# A nanobody against ribosomal protein L29

The starting design is a nanobody that sits across the helices and loops of 50S ribosomal protein L29 from candidate division NC10. All structures and binding effects here are computed, not measured.

Target sequence: MAGIPGNPLGYARDIAEGNAPFTLLQLKMMTPEELKRVFANINIVLREVRTTAVVAHDIEGMRRRAHKLQRLNTALLLLGTHAKKLRIAL

Starting design: EVQLVESGGGVVQPGGSLRLSCAASGFTLSTRPNYWYRQAAGIERELIASINRDGRTGYVDSVKGRFTISRDNSENTMYLQMNSLRAEDTGLYYCAAFVSSPDQFGFYWGQGTLVTVSS

Backbone model:
Amino acid sequence: MAGIPGNPLGYARDIAEGNAPFTLLQLKMMTPEELKRVFANINIVLREVRTTAVVAHDIEGMRRRAHKLQRLNTALLLLGTHAKKLRIAL
Amino acid sequence: EVQLVESGGGVVQPGGSLRLSCAASGFTLSTRPNYWYRQAAGIERELIASINRDGRTGYVDSVKGRFTISRDNSENTMYLQMNSLRAEDTGLYYCAAFVSSPDQFGFYWGQGTLVTVSS
Repeated sequence: MAGIPGNPLGYARDIAEGNAPFTLLQLKMMTPEELKRVFANINIVLREVRTTAVVAHDIEGMRRRAHKLQRLNTALLLLGTHAKKLRIAL
Repeated sequence: EVQLVESGGGVVQPGGSLRLSCAASGFTLSTRPNYWYRQAAGIERELIASINRDGRTGYVDSVKGRFTISRDNSENTMYLQMNSLRAEDTGLYYCAAFVSSPDQFGFYWGQGTLVTVSS
């Protein structure tokens, strides 16, 4: 931990990259405060992905961007459903 | 240094058993949720078992009744007891811990340990 930069957006970035599955089992292990933080962080990363320019002629970059958006939006839907069930305001 | 190290993987016959270990250093496992994931070739990493701060456990249906997650807090080590192993259990098994602090929010991952179930 010493000498390593902080990574407050790490989970949201892992979700976007497809490196961390986002499932109900994981959400059940989270506190309300953690769920609110996941929600906020996913929205931050989503905004970053939406505003990042894709270099002209980079077809694979465009596909990777689309996949990131899909993963983040899917995660928001699952999170919203779970939070509603628990009556947690995100 | 923060580290998770898996061990106990190997080759086993169908119906056999293995016990995986996950030793943590640089942080305490029991203050956060811990997980076992697995990844078969050509497939995305799948969560299979979890253990919460208070020791409550969860499993996906495909392993329920066959696998048991546990944690020894005095050894800062998590385990996965795998019984009645099947060919479809073959894959790379990762342990993970979720960190939630002001400057860290996400998973710490191990490097993985290979489990091969074959006759």

Numbering is sequential along each chain, with no antibody scheme. The binder's CDR1 and CDR2 gather around target M29, while its framework residues Y37 and L47 meet target P21, L25 and Q26. CDR3 lies between target N7 and Y11 and the helix bearing E34, R37 and V38. Each variant is made from the parent sequence, meaning the best design so far.

## The M29 patch and the neighboring Y11 surface

Y35N+Y59D replaces two binder tyrosines: Y35 in CDR1 grazes target Q26 and M29, and Y59 in CDR2 grazes target L25. The pair is predicted to underperform the parent sequence. Neither new residue holds a contact, although binder R32 gains a salt bridge to target E34. The shorter side chains probably cannot reach the surface.

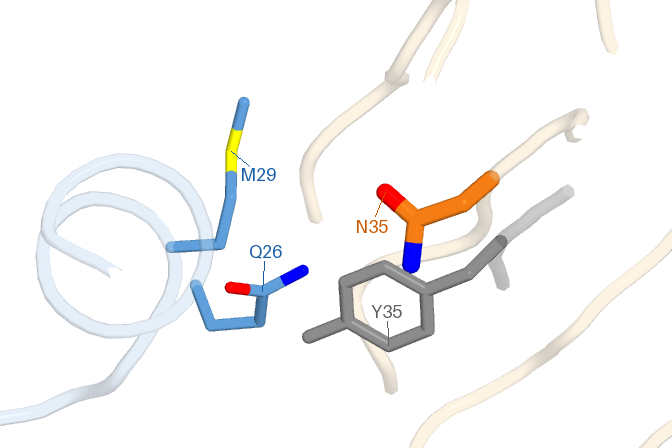
Y35N near target Q26 and M29, with the old side chain gray, the new one orange and target residues blue. Here and below, any dashes link polar atoms that lie close in one sampled model; the discussion ignores those that don't recur across predictions.

F98D puts a carboxylate in CDR3, where a ring rests against target Y11 and M30. The variant shows a large loss in computed affinity and has no reliable placement on the target. Burying a charge against these largely nonpolar side chains is likely costly.

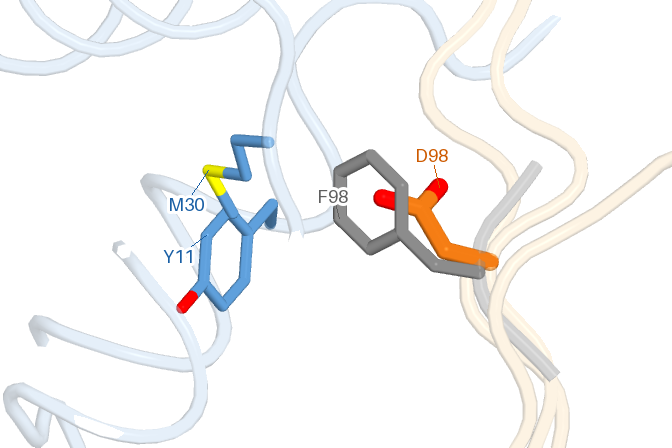
F98D laid onto the parent's pose, beside target Y11 and M30.

G58I+F105I alters CDR2 and CDR3. G58 skims target L25, while F105 contacts target Y11, E34, R37 and V38 and shares a backbone hydrogen bond with Y11. Predicted binding is about the same, and the parent sequence stays. I58 now leans on L25, and I105 keeps the helix contacts but loses Y11. A gain at one site may offset a loss at the other.

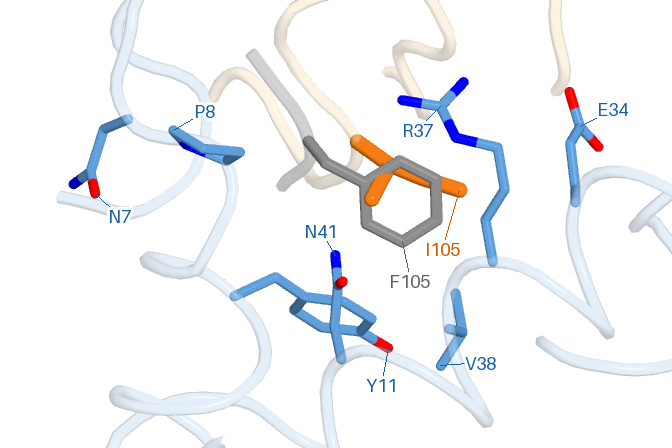
F105I among target Y11, E34, R37 and V38.

P33L+N52L+D103H changes the CDR1 and CDR2 residues that press on target M29, along with a CDR3 residue whose backbone pairs with that of target N7. The modelled effect is strongly unfavorable, with no dependable bound arrangement. Two leucines may crowd M29, but the histidine could also contribute.

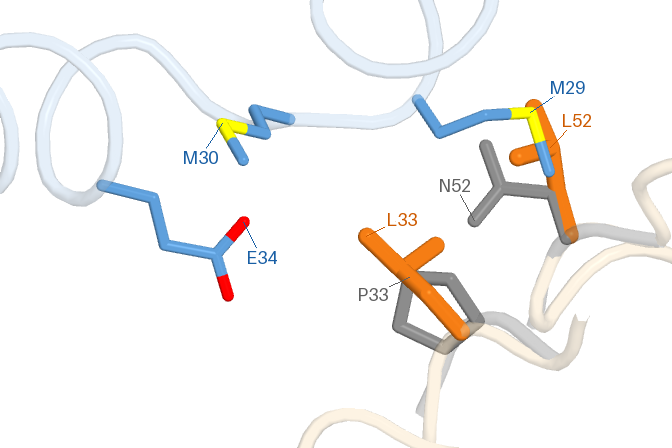
P33L and N52L laid onto the parent's pose, near target M29, M30 and E34.

## CDR3 between Y11 and the R37 helix

In S100R+S101E+F105A, the old S100 touches target E34, the S101 backbone hydrogen-bonds to target R37, and F105 spans from target Y11 to the helix. I'd call this a heavy loser for predicted binding. The complex becomes uncertain. Alanine probably leaves a gap where the ring was, and two long charged side chains may not fit where serines do.

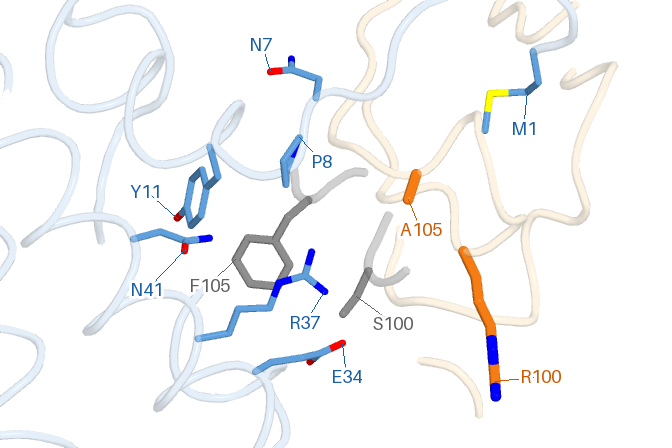
F105A and S100R laid onto the parent's pose, near target Y11, E34 and R37.

F98I trades the ring on target Y11 and M30 for a branched aliphatic side chain. It is predicted to underperform the parent sequence by a wide margin, and no clear binding mode emerges. Hydrophobicity alone seems insufficient: isoleucine branches next to the backbone, which may be a poor shape for this site.

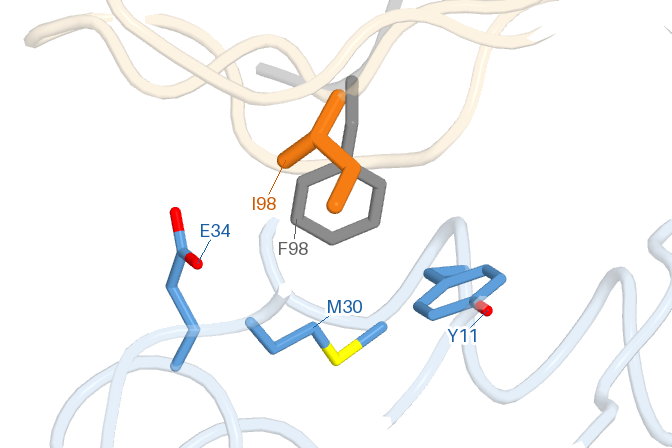
F98I beside target Y11, M30 and E34.

P102G removes a CDR3 proline whose backbone hydrogen-bonds to target R37. This variant loses computed affinity, and its placement is uncertain. Glycine can offer the same carbonyl, so the likely cost is flexibility in a loop that proline holds in shape.

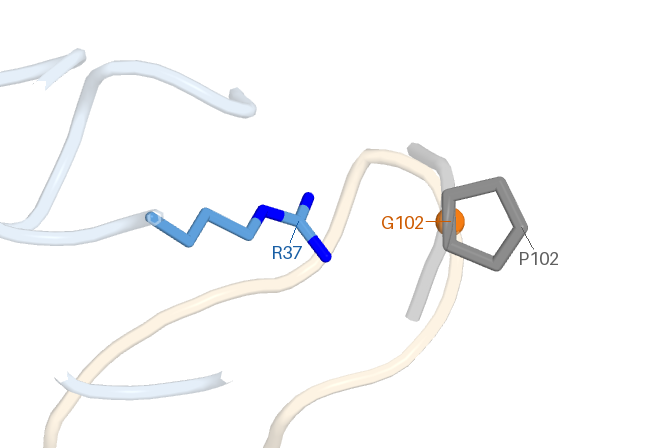
P102G next to target R37.

S101T+F107Y adds a methyl group to a residue whose backbone bonds to target R37, and a hydroxyl to a CDR3 ring lying on target Y11. The prediction is a worse binder. Both contacts persist and Y107 gains a hydrogen bond to target Q26, but binder D103 and F105 lose their backbone bonds to target N7 and Y11. The loop may shift, through either swap.

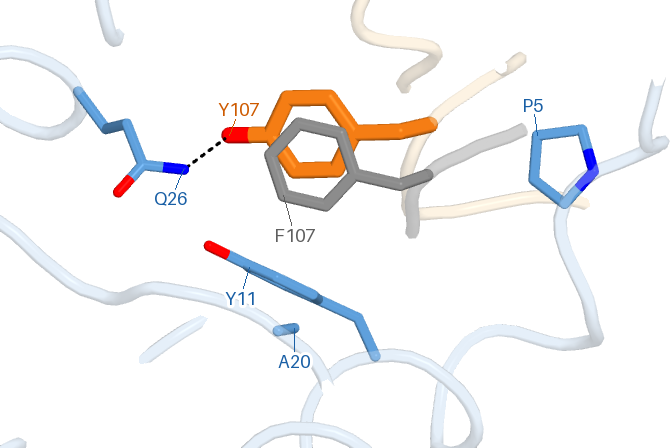
F107Y with target P5, Y11, A20 and Q26.

G106V gives a side chain to a CDR3 position that only brushes target Y11. The modelled effect is favorable, and G106V enters the parent sequence. The valine settles against target G10. A helical glycine leaves room on the surface, which a small hydrophobic group plausibly fills; valine may also stiffen the loop.

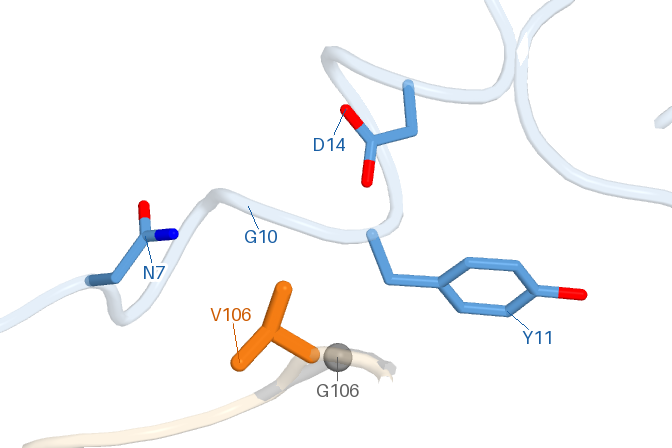
G106V with target N7, G10, Y11 and D14.

## The CDR2 strands and the CDR3 rings

S50I+G58F+F98Q enlarges two CDR2 residues, S50 on target M29 and G58 at the edge of target L25, and puts an amide in place of the ring on target Y11 and M30. I'd call it a loser by a long way in predicted binding. No trustworthy pose remains. The lost ring is a reasonable suspect, as is crowding in CDR2.

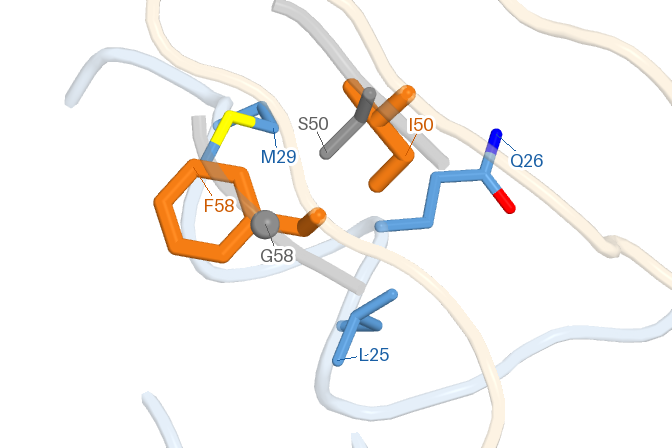
S50I and G58F near target L25, Q26 and M29.

F105Y adds a hydroxyl to a ring that, in this parent, touches target P8, Y11, E34, R37 and V38, with backbone bonds to N7 and Y11. It is predicted to fall far below the parent sequence. Y105 adds a backbone bond to target G10 but no longer packs against Y11. The site may be too snug for a hydroxyl, which is also costly to strip of water.

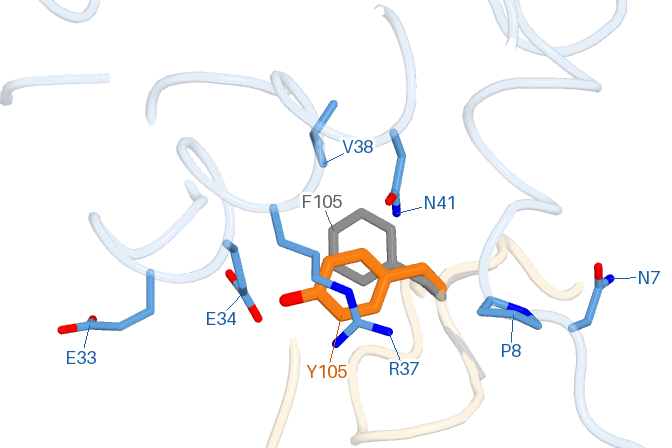
F105Y among target P8, E34, R37 and V38.

Y59L+S100F+P102S replaces a tyrosine that skims target L25, a serine now hydrogen-bonded to target E34, and the proline at target R37. The variant suffers a large drop in computed affinity and cannot be placed reliably. Phenylalanine cannot make the serine's bond, and losing proline may again loosen the loop.

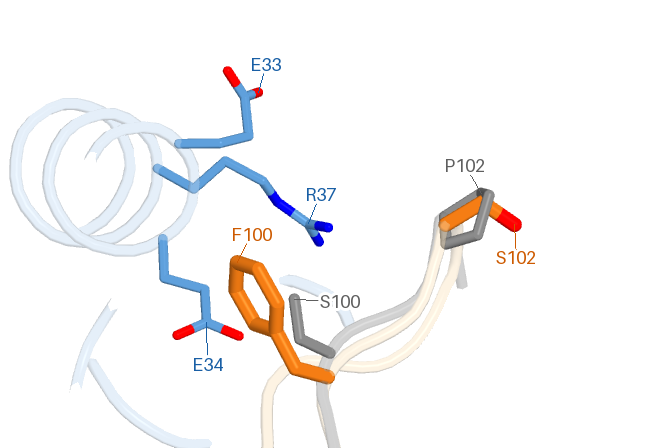
S100F and P102S beside target E33, E34 and R37.

I51L moves a branch point in a CDR2 residue that has only glancing contact with target M29. Expected binding is essentially unchanged, and the swap is not kept. L51 is just as peripheral, which may explain the tolerance, although binder P33 loses packing on M29, and Y35 and F107 lose it on target Q26.

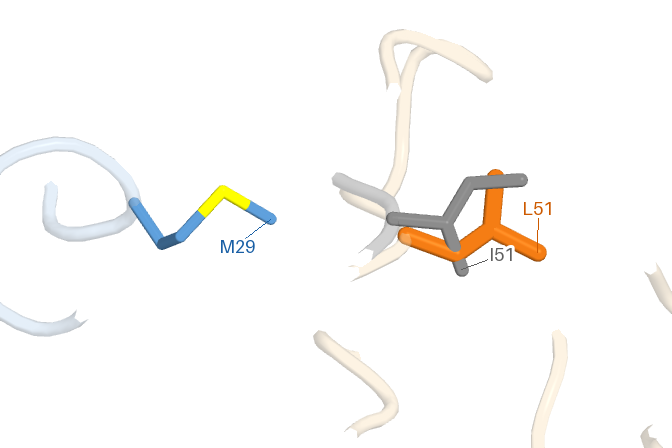
I51L near target M29.

R32V+F107Y pairs a swap in CDR1, where R32 has no lasting target contact, with one at the ring now touching target Y11 and Q26. The computed effect is favorable, and both swaps join the parent sequence. Y107 lies against target Y11 and P21, while V32 makes no stable contact. These contacts do not explain the gain, and since F107Y also appears in a losing pair, its value remains unclear.

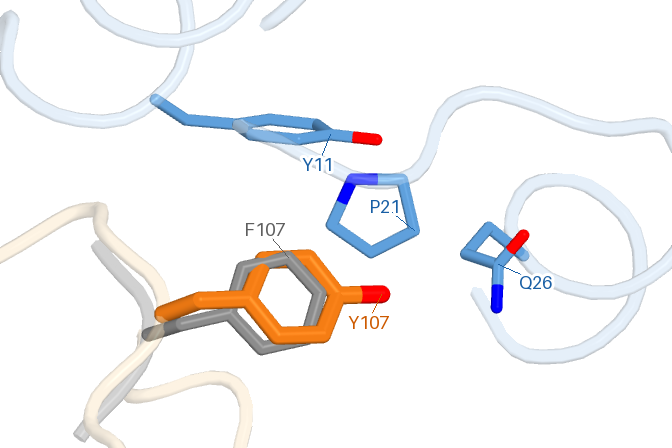
F107Y with target Y11, P21 and Q26.

## Around target E34

R53G removes a CDR2 arginine that forms a salt bridge with target E34 and a hydrogen bond to the backbone of target M29. I'd call this a severe loser for predicted binding. The docking becomes uncertain, probably because glycine can replace neither the charge pairing nor the hydrogen bond.

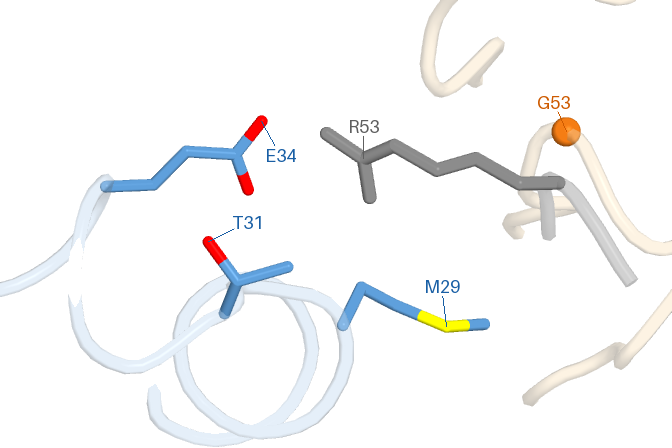
R53G beside target M29, T31 and E34.

F105M substitutes a flexible chain for the ring lodged among target P8, Y11, E34, R37 and V38. It is predicted to trail the parent sequence badly. M105 loses packing with P8 and E34, and binder S100, S101 and P102 lose their hydrogen bonds to E34 and R37. The rigid ring may help hold this whole stretch against the helix.

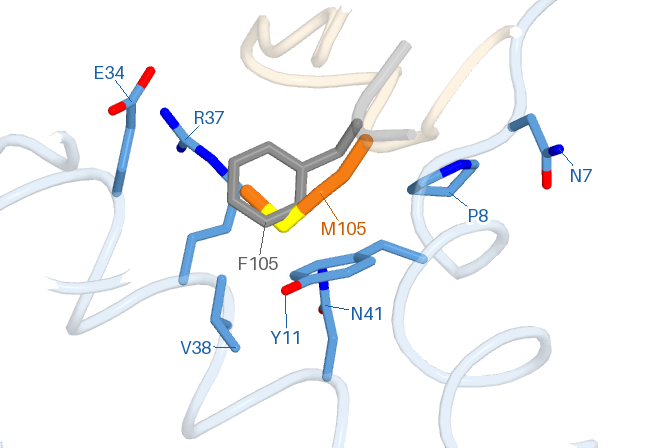
F105M among target P8, Y11, E34, R37 and V38.

S100G deletes the small side chain that touches and hydrogen-bonds to target E34. The variant shows a steep loss in computed affinity, with no well-defined complex. The missing hydroxyl and the added backbone freedom are both plausible causes.

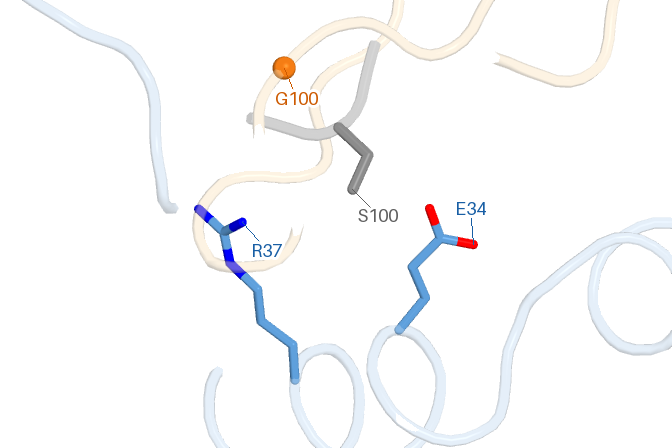
S100G laid onto the parent's pose, near target E34 and R37.

S50F+R53Y brings two aromatics into CDR2, replacing a serine now only just in reach of target M29 and the arginine paired with target E34. The prediction is a much worse binder, without a settled pose. Losing the salt bridge would fit the R53G result, though F50 may also crowd M29.

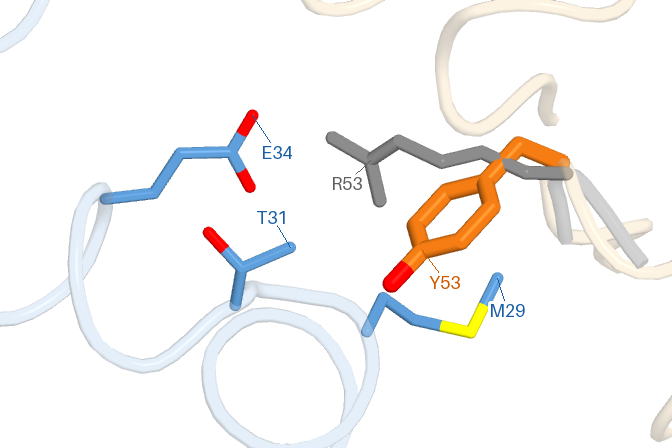
R53Y laid onto the parent's pose, near target M29, T31 and E34.

## Target Y11 and its neighboring loops

F98L+Q104L+Y107F makes three CDR3 swaps: F98 rests on target Y11 and M30, Q104 on target G6 and N7, and Y107 on target Y11 and P21. The modelled effect is favorable, and all three are kept. L98 retains both partners, L104 touches N7, and F107 adds target A20. Binder W109 also gains a hydrogen bond to the backbone of target N19. Leucine, like phenylalanine, branches one carbon farther out than isoleucine, which may be why it is accepted at 98, but no single swap can take the credit.

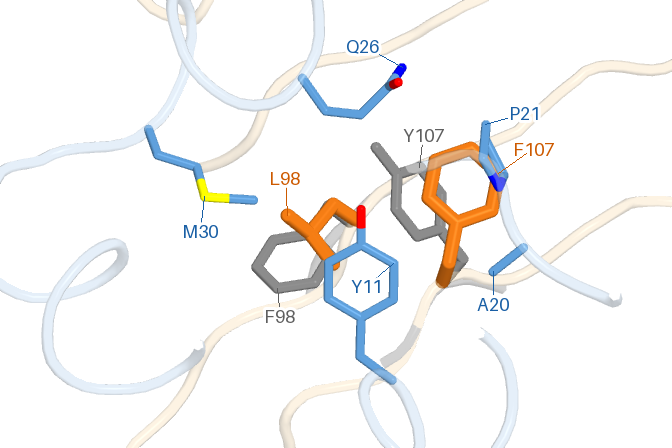
Y107F and F98L with target Y11, A20, P21, Q26 and M30.

## The whole interface

This last variant is the best overall and is predicted to bind far better than the starting design. Its net changes are R32V+F98L+Q104L+G106V, of which only G106V is tested alone.

Final design: EVQLVESGGGVVQPGGSLRLSCAASGFTLSTVPNYWYRQAAGIERELIASINRDGRTGYVDSVKGRFTISRDNSENTMYLQMNSLRAEDTGLYYCAALVSSPDLFVFYWGQGTLVTVSS

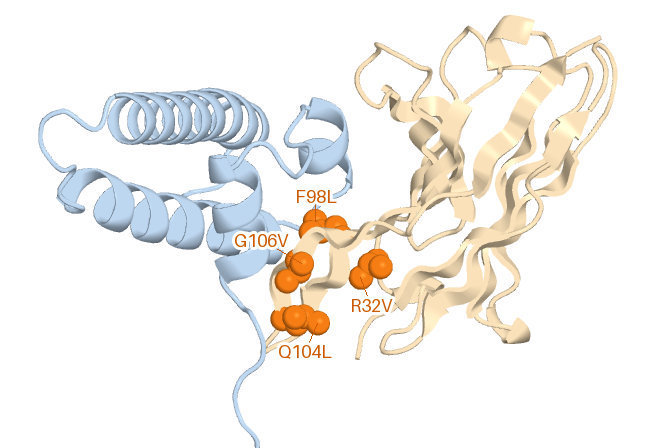
The final complex, with the target pale blue, the binder pale orange and side chains that differ from the start as orange spheres.

The predictions favor a closely fitted, hydrophobic CDR3 around target Y11. That means phenylalanine at binder position 105, valine at 106 over target G10, an aromatic ring at 107, and leucine or phenylalanine at 98. Shape appears to matter as much as hydrophobicity: avoid isoleucine as well as aspartate at 98, and tyrosine or methionine at 105. Isoleucine at 105 breaks even in its only test, alongside G58I.

At target E34, they favor polar partners, namely binder R53 for the salt bridge and S100 for a hydrogen bond. They also favor keeping binder P102 and the CDR3 backbone bonds to target N7, Y11 and R37. Avoid glycine at 53, 100 and 102.

Around target M29, the favored design keeps the compact binder residues P33, S50 and N52, with Y35, Y37 and L47 covering the adjacent surface. Larger hydrophobic residues at 33, 50 and 52 appear only in combined variants, but all of those are predicted to bind far worse, so keeping these positions small is the safer choice.